# Designing a minibinder against a DjlA domain protein

The starting design is a helical minibinder of 83 residues that lays its second and third helices against a largely helical patch of its target, a co-chaperone DjlA N-terminal domain-containing protein from Bacteroidota.

Target sequence: MNSKQLNIKFYQNVAKVFYAMAYVDNEIRETEIRALKNIVKEEWVLLDETEDDFHTDGAYQIEVVFDWLQSKDANAKISYKEFTEYYEDHPYFFTNSIKELILKTAEKIASAFAGKNKSELIFLGNLSILFRKEMGLV

Starting design: SLLLSSLSSEEREKLAEEYKKQIQKIMDKFEDLLEKVKKRFENEDDDEDEEEKKEEDKVFKKAQKYLEELKKLLELYWRATDQ

Predicted starting complex, target first:
């Protein structure tokens, strides 16, 4: 696997952090769903050089997995934990550009309907600390 | 002026180190503010008076300001180190 070539599992695990962000107040709003879909189309697809076997961009797996997690009312804390485990196990996928895009996407979801509340601030703060970790280890 | 594409590898490395230093400088305060927000969020009750609500709002707004500064510094650091 190319260190810069993103794959289906990468996008599926990234969807988990966006689901957790959207669900942080125990409610996913339609404006948050639209914000995610817009960013996937505008930015994630443009980064994606991988096509699946059906000639679709793998980046749309973010939306597919998000919708599936929502349909089963998946536990947001478990979804976030699965993302952090994947992030820590696969540092070679999480380039600086990818971390920046993940934070941008999470922020867009958080801001889609109203200004950030305390739950959203805490979530974005924890995510920023997670991505800073490689700088702070020394 | 100071476009990252116009800088040498040595210049980019020096900028990255400066941004890392600035991030480290604000990190203790940001983590402290975030912890205060977490504790108050978990312990909100109906007995809070107006002064307690004003202090909570002040802490929350300061935490937002530090998060915005951290995000900006991370973006600058990541772009300076990205090749």
């Amino acid at each position: 696997m190319n260190s810069k070539q993103l794959n289906i599992k990468f996008y599926q695990n990234v969807a988990k952090v966006f689901y957790a962000m959207a669900y942080v107040d125990n409610e996913i709003r339609e404006t948050e769903i639209r914000a995610l879909k817009n960013i996937v189309k505008e930015e994630w697809v443009l980064l994606d050089e991988t096509e699946d076997d059906f000639h679709t961009d793998g980046a749309y797996q973010i939306e597919v997995v998000f919708d599936w997690l929502q349909s089963k009312d998946a536990n947001a804390k478990i979804s976030y934990k699965e993302f952090t485990e994947y992030y820590e196990d696969h540092p070679y996928f999480f380039t600086n550009s990818i971390k920046e895009l993940i934070l941008k996407t999470a922020e867009k979801i958080a801001s889609a309907f109203a200004g950030k509340n305390k739950s959203e601030l805490i979530f974005l703060g924890n995510l920023s600390i997670l991505f800073r970790k490689e700088m702070g280890l020394v | 002026s100071l476009l990252l594409s116009s800088l040498s590898s040595e210049e980019r490395e020096k900028l990255a180190e400066e941004y890392k230093k600035q991030i480290q400088k604000i990190m203790d305060k940001f983590e402290d503010l975030l912890e205060k927000v977490k504790k108050r969020f978990e312990n909100e009750d109906d007995d809070e008076d107006e002064e307690e609500k004003k202090e909570e709002d002040k802490v929350f707004k300061k935490a937002q300001k530090y998060l915005e500064e951290l995000k900006k510094l991370l973006e600058l650091y990541w772009r300076a180190t990205d090749q």

All structures and binding changes here are computed predictions, and none has been measured.

Binder helix 2 runs from target M135, past I129 and G125, to I122 and K118. Helix 3 returns alongside it, from target K118 and L121 to E107, E100 and N96. Every edit is made on the binder, in the working design, meaning the best one so far.

## Design 1

Problem: Y77 in helix 3 rests against target M135. With Y77→F, would you expect a stronger or weaker binder?

Solution: Neither; predicted binding is comparable, and the starting design stays. F77 still meets target M135, suggesting that the hydroxyl is dispensable.

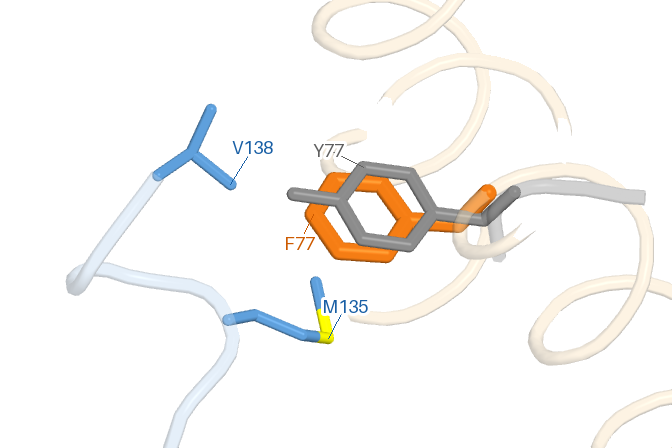
Y77→F near target M135 and V138, with the old side chain gray, the new one orange and target residues blue. Throughout, dashed lines are the polar contacts of just the one model drawn; a bond that most other predictions lack is treated as absent in the text.

## Design 2

Problem: F30 in helix 2 covers target G125 and I129. Does F30→L improve predicted binding?

Solution: No, it makes predicted binding far worse and is dropped. The binder cannot be placed reliably, so its new contacts are unknown. Glycine leaves a hollow on a helix surface, which a broad ring may fill better than leucine.

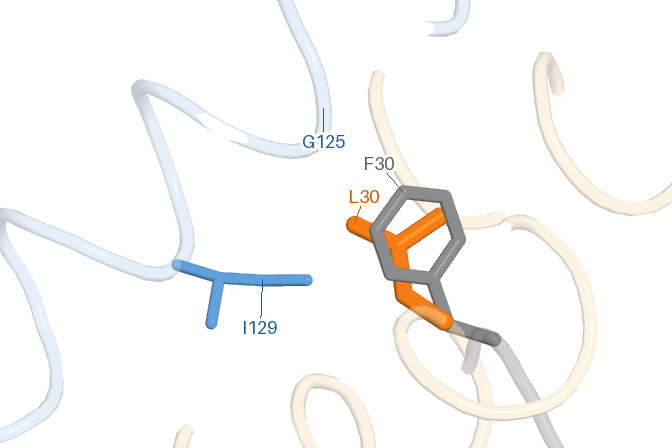
F30→L beside target G125 and I129.

## Design 3

Problem: K71 in helix 3 forms a salt bridge with target E107. Does K71→I confer improved recognition of the target?

Solution: Yes, predicted recognition improves, and the edit enters the working design. I71 lies against target E107, and binder L70 and L74 now reach target S128, although W78 loses a backbone hydrogen bond to target N96. A compact nonpolar side chain may let the helix settle closer, outweighing the salt bridge.

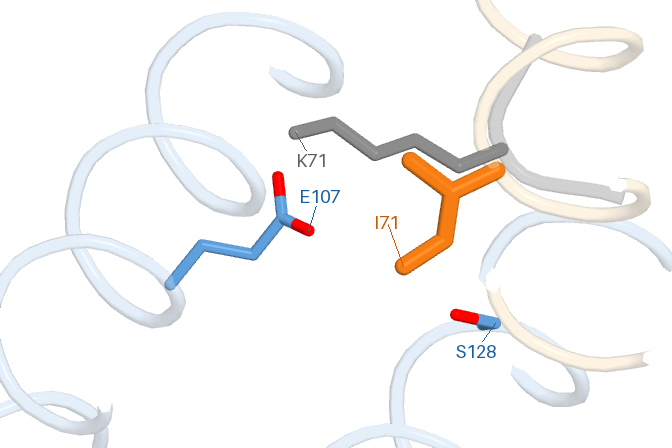
K71→I with target E107 and S128.

## Design 4

Problem: In helix 3, L74 touches target S128 and R132, while R79 pairs with target E100. Would you keep a variant with L74→F and R79→V, or drop it?

Solution: Drop it; modelled binding suffers badly. F74 meets target R132 and M135, and V79 finds no lasting partner. In helix 2, K20 and I23 leave target M135, and F30 leaves target I129. The larger ring may pry that helix away, but the lost salt bridge could also matter.

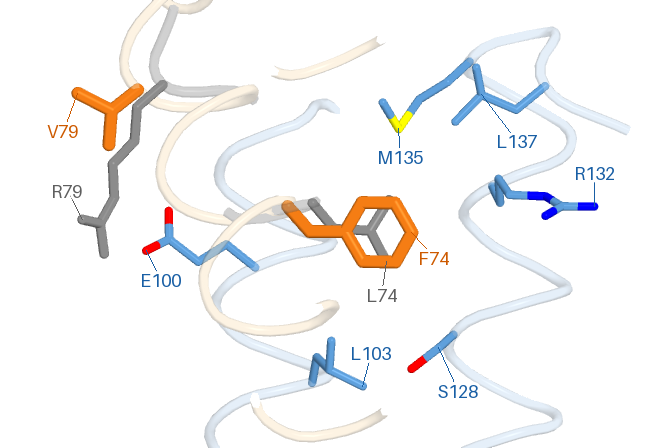
L74→F and R79→V among target E100, S128, R132 and M135.

## Design 5

Problem: L34 in helix 2 contacts target L121, I122 and G125, and F60 in helix 3 contacts target N117, K118 and L121. Can a variant with L34→V and F60→Y out-bind the working design?

Solution: No, it is predicted to fall far short and is set aside. No dependable bound arrangement emerges. Valine may be too short for this nonpolar patch, or tyrosine's hydroxyl may be hard to bury.

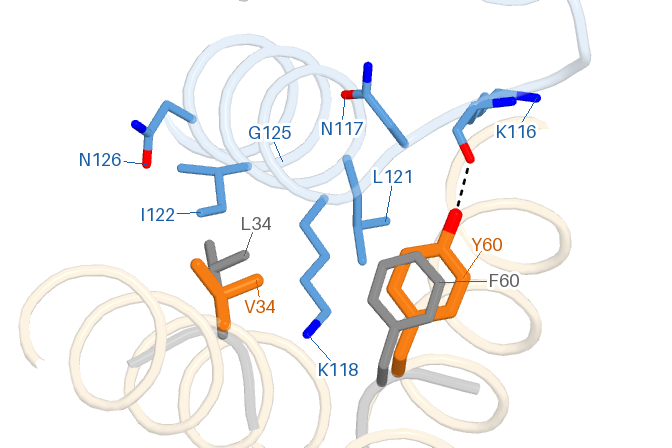
L34→V and F60→Y around target N117, K118, L121, I122 and G125.

## Design 6

Problem: In helix 2, I23 leans on target M135, while Q24 has no stable target contact. Characterise the effect of I23→M with Q24→L on binding.

Solution: Unfavourable: computed binding suffers greatly, and neither edit is kept. M23 retains target M135 and L24 reaches target L137, but F30 parts from target I129, and L70 from target S128. The pair may shift the binder off the middle of the site.

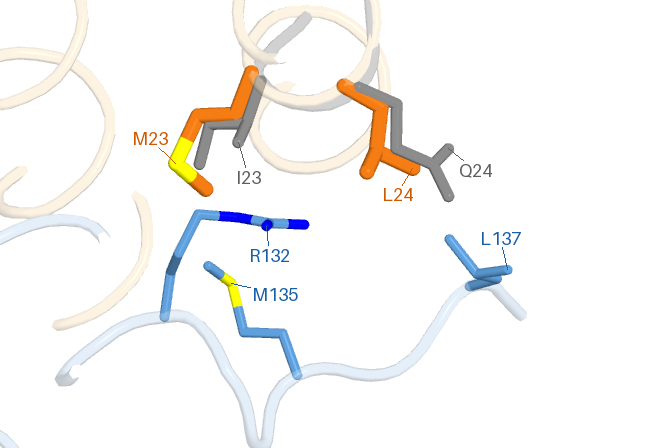
I23→M and Q24→L near target R132, M135 and L137.

## Design 7

Problem: Binder F30 sits on target G125 and I129, and L34, a turn away, on target L121, I122 and G125. With F30→M and L34→F, would you call the result a stronger or weaker binder?

Solution: Much weaker, by prediction, so the working design stands. The placement is too uncertain to give contacts. Moving the ring one turn along the helix may spoil the match in shape at either position.

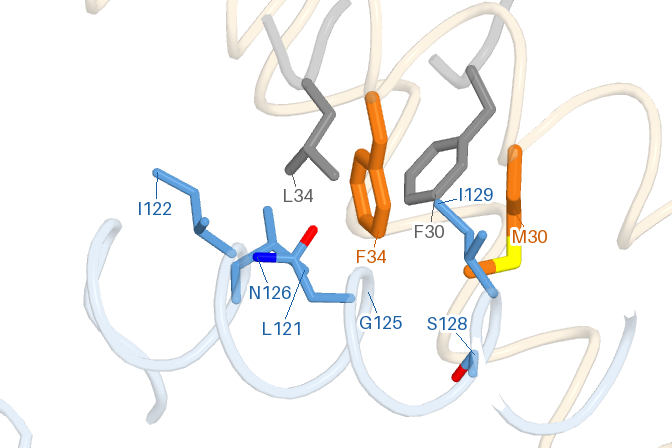
F30→M and L34→F facing target L121, I122, G125 and I129.

## Design 8

Problem: E69 in helix 3 makes no lasting contact with the target. Does E69→Q improve binding?

Solution: No, the prediction is roughly neutral, and E69 stays. Q69 also has no partner on the target, which probably explains why removing the charge matters little.

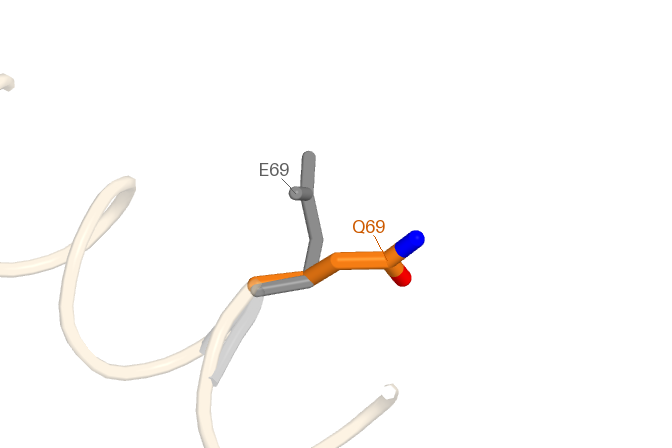
E69→Q, with no target residue close enough to draw.

## Design 9

Problem: E44, in the loop between helices 2 and 3, only grazes target K118 in the working design. Does E44→W confer improved recognition?

Solution: No; modelled recognition is essentially unaffected, and the edit is left out. W44 likewise only brushes target K118, so its ring probably buries little surface. Elsewhere, binder D82 gains target N96 and binder M27 loses target I129.

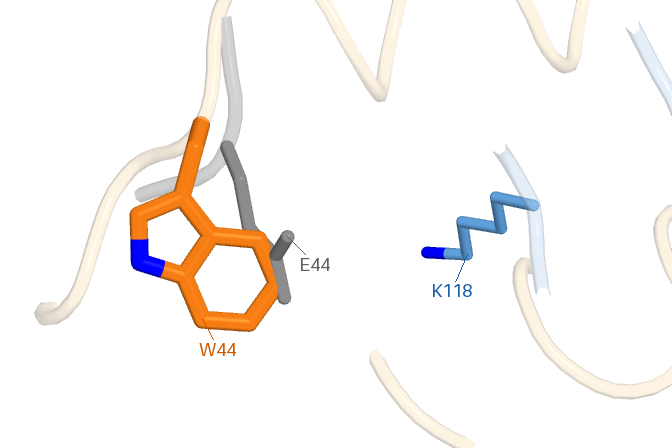
E44→W beside target K118.

## Design 10

Problem: Near the end of helix 2, R40 has no regular target partner, while F41 lies against target K118 and I122. Would you keep or drop a variant with R40→Y and F41→K?

Solution: Keep it; predicted binding improves, and both edits join the working design. Y40 meets target K118, and K41 meets target S119 and I122. Binder W78 regains its backbone hydrogen bond to target N96, while M27 loses target I129. Tyrosine may take over the ring's role as lysine's carbon chain covers target I122, but neither edit can be credited alone.

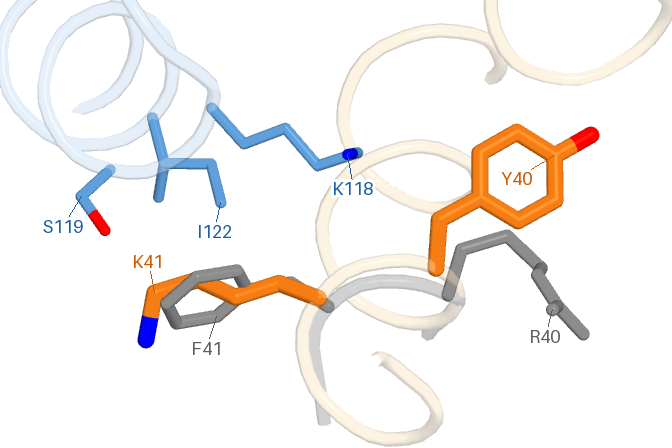
R40→Y and F41→K with target K118, S119 and I122.

## Design 11

Problem: I23 in helix 2 touches target M135, and E56 in helix 3 just reaches target K118. Can a variant with I23→V and E56→D out-bind the working design?

Solution: No, it ties in the prediction and is not adopted. V23 still reaches target M135. D56 forms a salt bridge with target K118 as binder Y40 loses that lysine, so gain and loss may cancel.

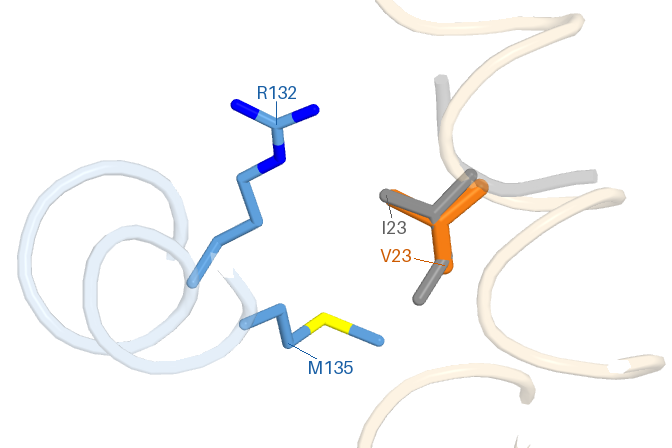
I23→V near target R132 and M135.

## Design 12

Problem: In helix 2, F30 covers target G125 and I129, while K38 touches target I122 and hydrogen-bonds to target N126. Characterise the effect of F30→Y with K38→R.

Solution: Unfavourable: predicted binding suffers, and both are discarded. R38 preserves the lysine's contacts, whereas Y30 keeps target I129 but loses G125. The hydroxyl may be a poor fit over the glycine, though a cost from arginine cannot be excluded.

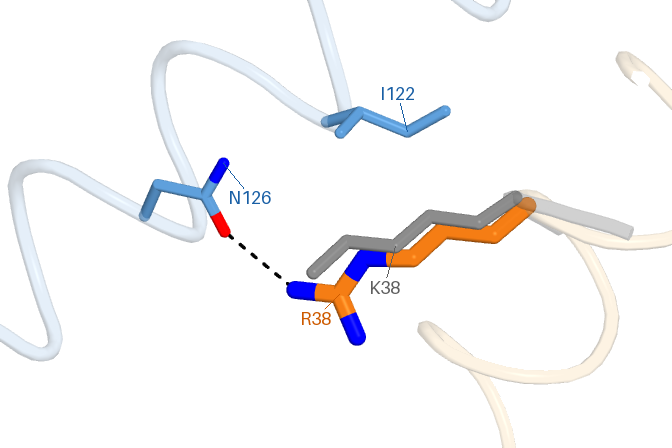
K38→R beside target I122 and N126.

## Design 13

Problem: Binder E56 makes only glancing contact with target K118. If E56→D were made alone, would you expect a stronger or weaker binder?

Solution: Neither; computed binding is comparable, so E56 remains. The salt bridge to target K118 again displaces the contact from Y40, and binder K20 loses a hydrogen bond to the backbone of target M135. Binder D56 and Y40 may compete for the same lysine.

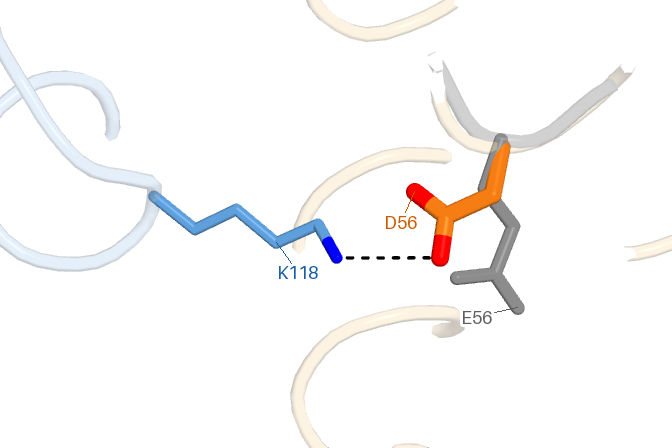
E56→D with target K118.

## Design 14

Problem: I71 in helix 3 now sits only lightly against target E107 and S128. Does I71→L improve binding?

Solution: No, it makes predicted binding worse, and I71 stays. L71 contacts target L103 and E107, and binder E75 no longer lies near the like-charged E107. However, Y40 leaves target K118, and W78 loses its hydrogen bond to target N96. Isoleucine's branching may seat the helix better, but both losses are tolerated in other designs, so the contacts do not fully explain the result.

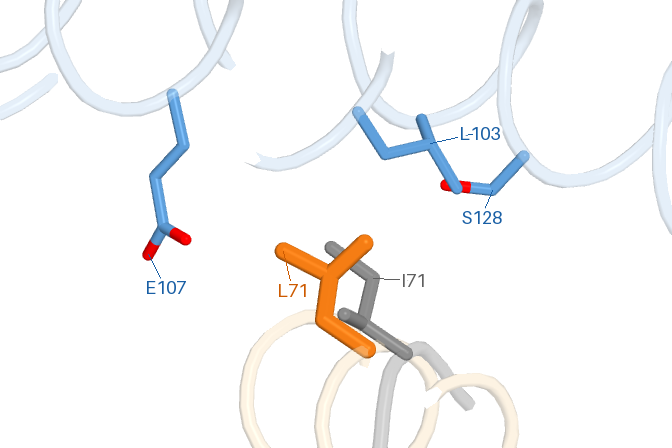
I71→L among target L103, E107 and S128.

## Design 15

Problem: T81, near the end of helix 3, hydrogen-bonds to target N96. Does T81→V confer improved recognition?

Solution: No; predicted recognition is about the same, and T81 is retained. V81 merely skims target N96, and binder W78 loses its hydrogen bond there. Binder D82 forms one instead, perhaps compensating.

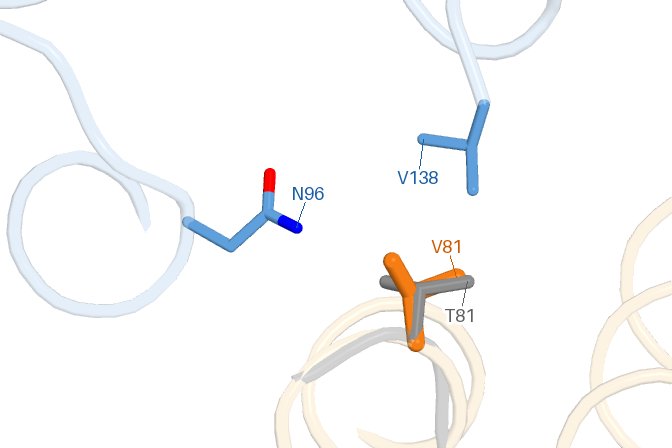
T81→V near target N96 and V138.

## Design 16

Problem: E10, early in helix 2, has no consistent target contact. Would you keep the E10→A variant or drop it?

Solution: Either way; modelled binding hardly shifts, so the working design is unchanged. A10 also stays clear of the target, probably too distant to matter, although binder K20 picks up target L137.

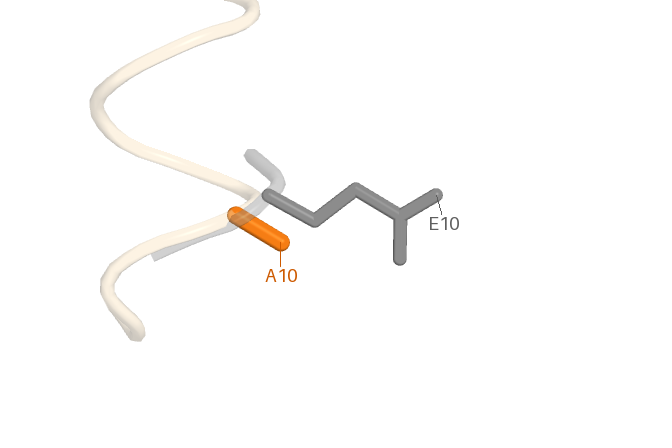
E10→A, with no target residue near enough to show.

## What this target wants

The best design carries K71→I, R40→Y and F41→K. It is predicted to bind far better than the start, with a confidently modelled interface.

Final design: SLLLSSLSSEEREKLAEEYKKQIQKIMDKFEDLLEKVKKYKENEDDDEDEEEKKEEDKVFKKAQKYLEELIKLLELYWRATDQ

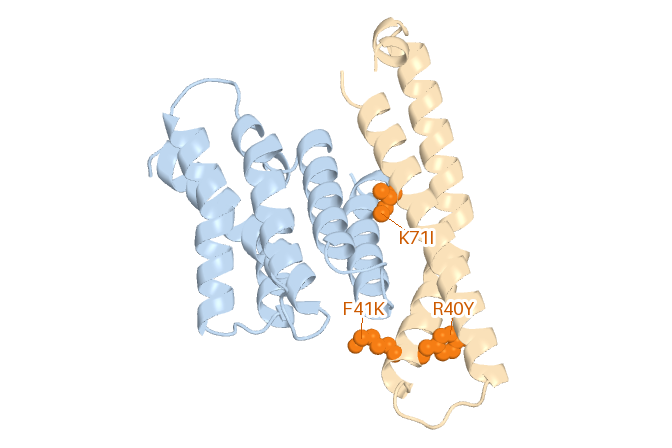
The final complex, with the target pale blue, the binder pale orange and the side chains changed from the start as orange spheres.

The predictions favour a nonpolar core in which binder F30, L34, V37, F60 and L67 cover the target helix from K118 to I129. The clearest preference is phenylalanine at binder position 30, over target G125 and I129: leucine alone is very costly, and every design that replaces this ring or separates it from I129 fares worse. Binder L34, F60, L74 and R79 are also worth preserving, though that evidence comes from paired edits.

At binder position 71, the predictions favour isoleucine over both lysine and leucine. Near target K118 and I122, they favour binder Y40 and K41 together. Binder W78 lies across target N96, K99, E100, L103 and F131, and K38 hydrogen-bonds to target N126, but no design isolates either contribution.

Binder positions 10, 44, 56, 69, 77 and 81 tolerate the edits tried without gaining from them. The predictions argue against reshaping the core or accepting a new contact at the rim in exchange for central ones, and an added salt bridge does not guarantee better predicted binding.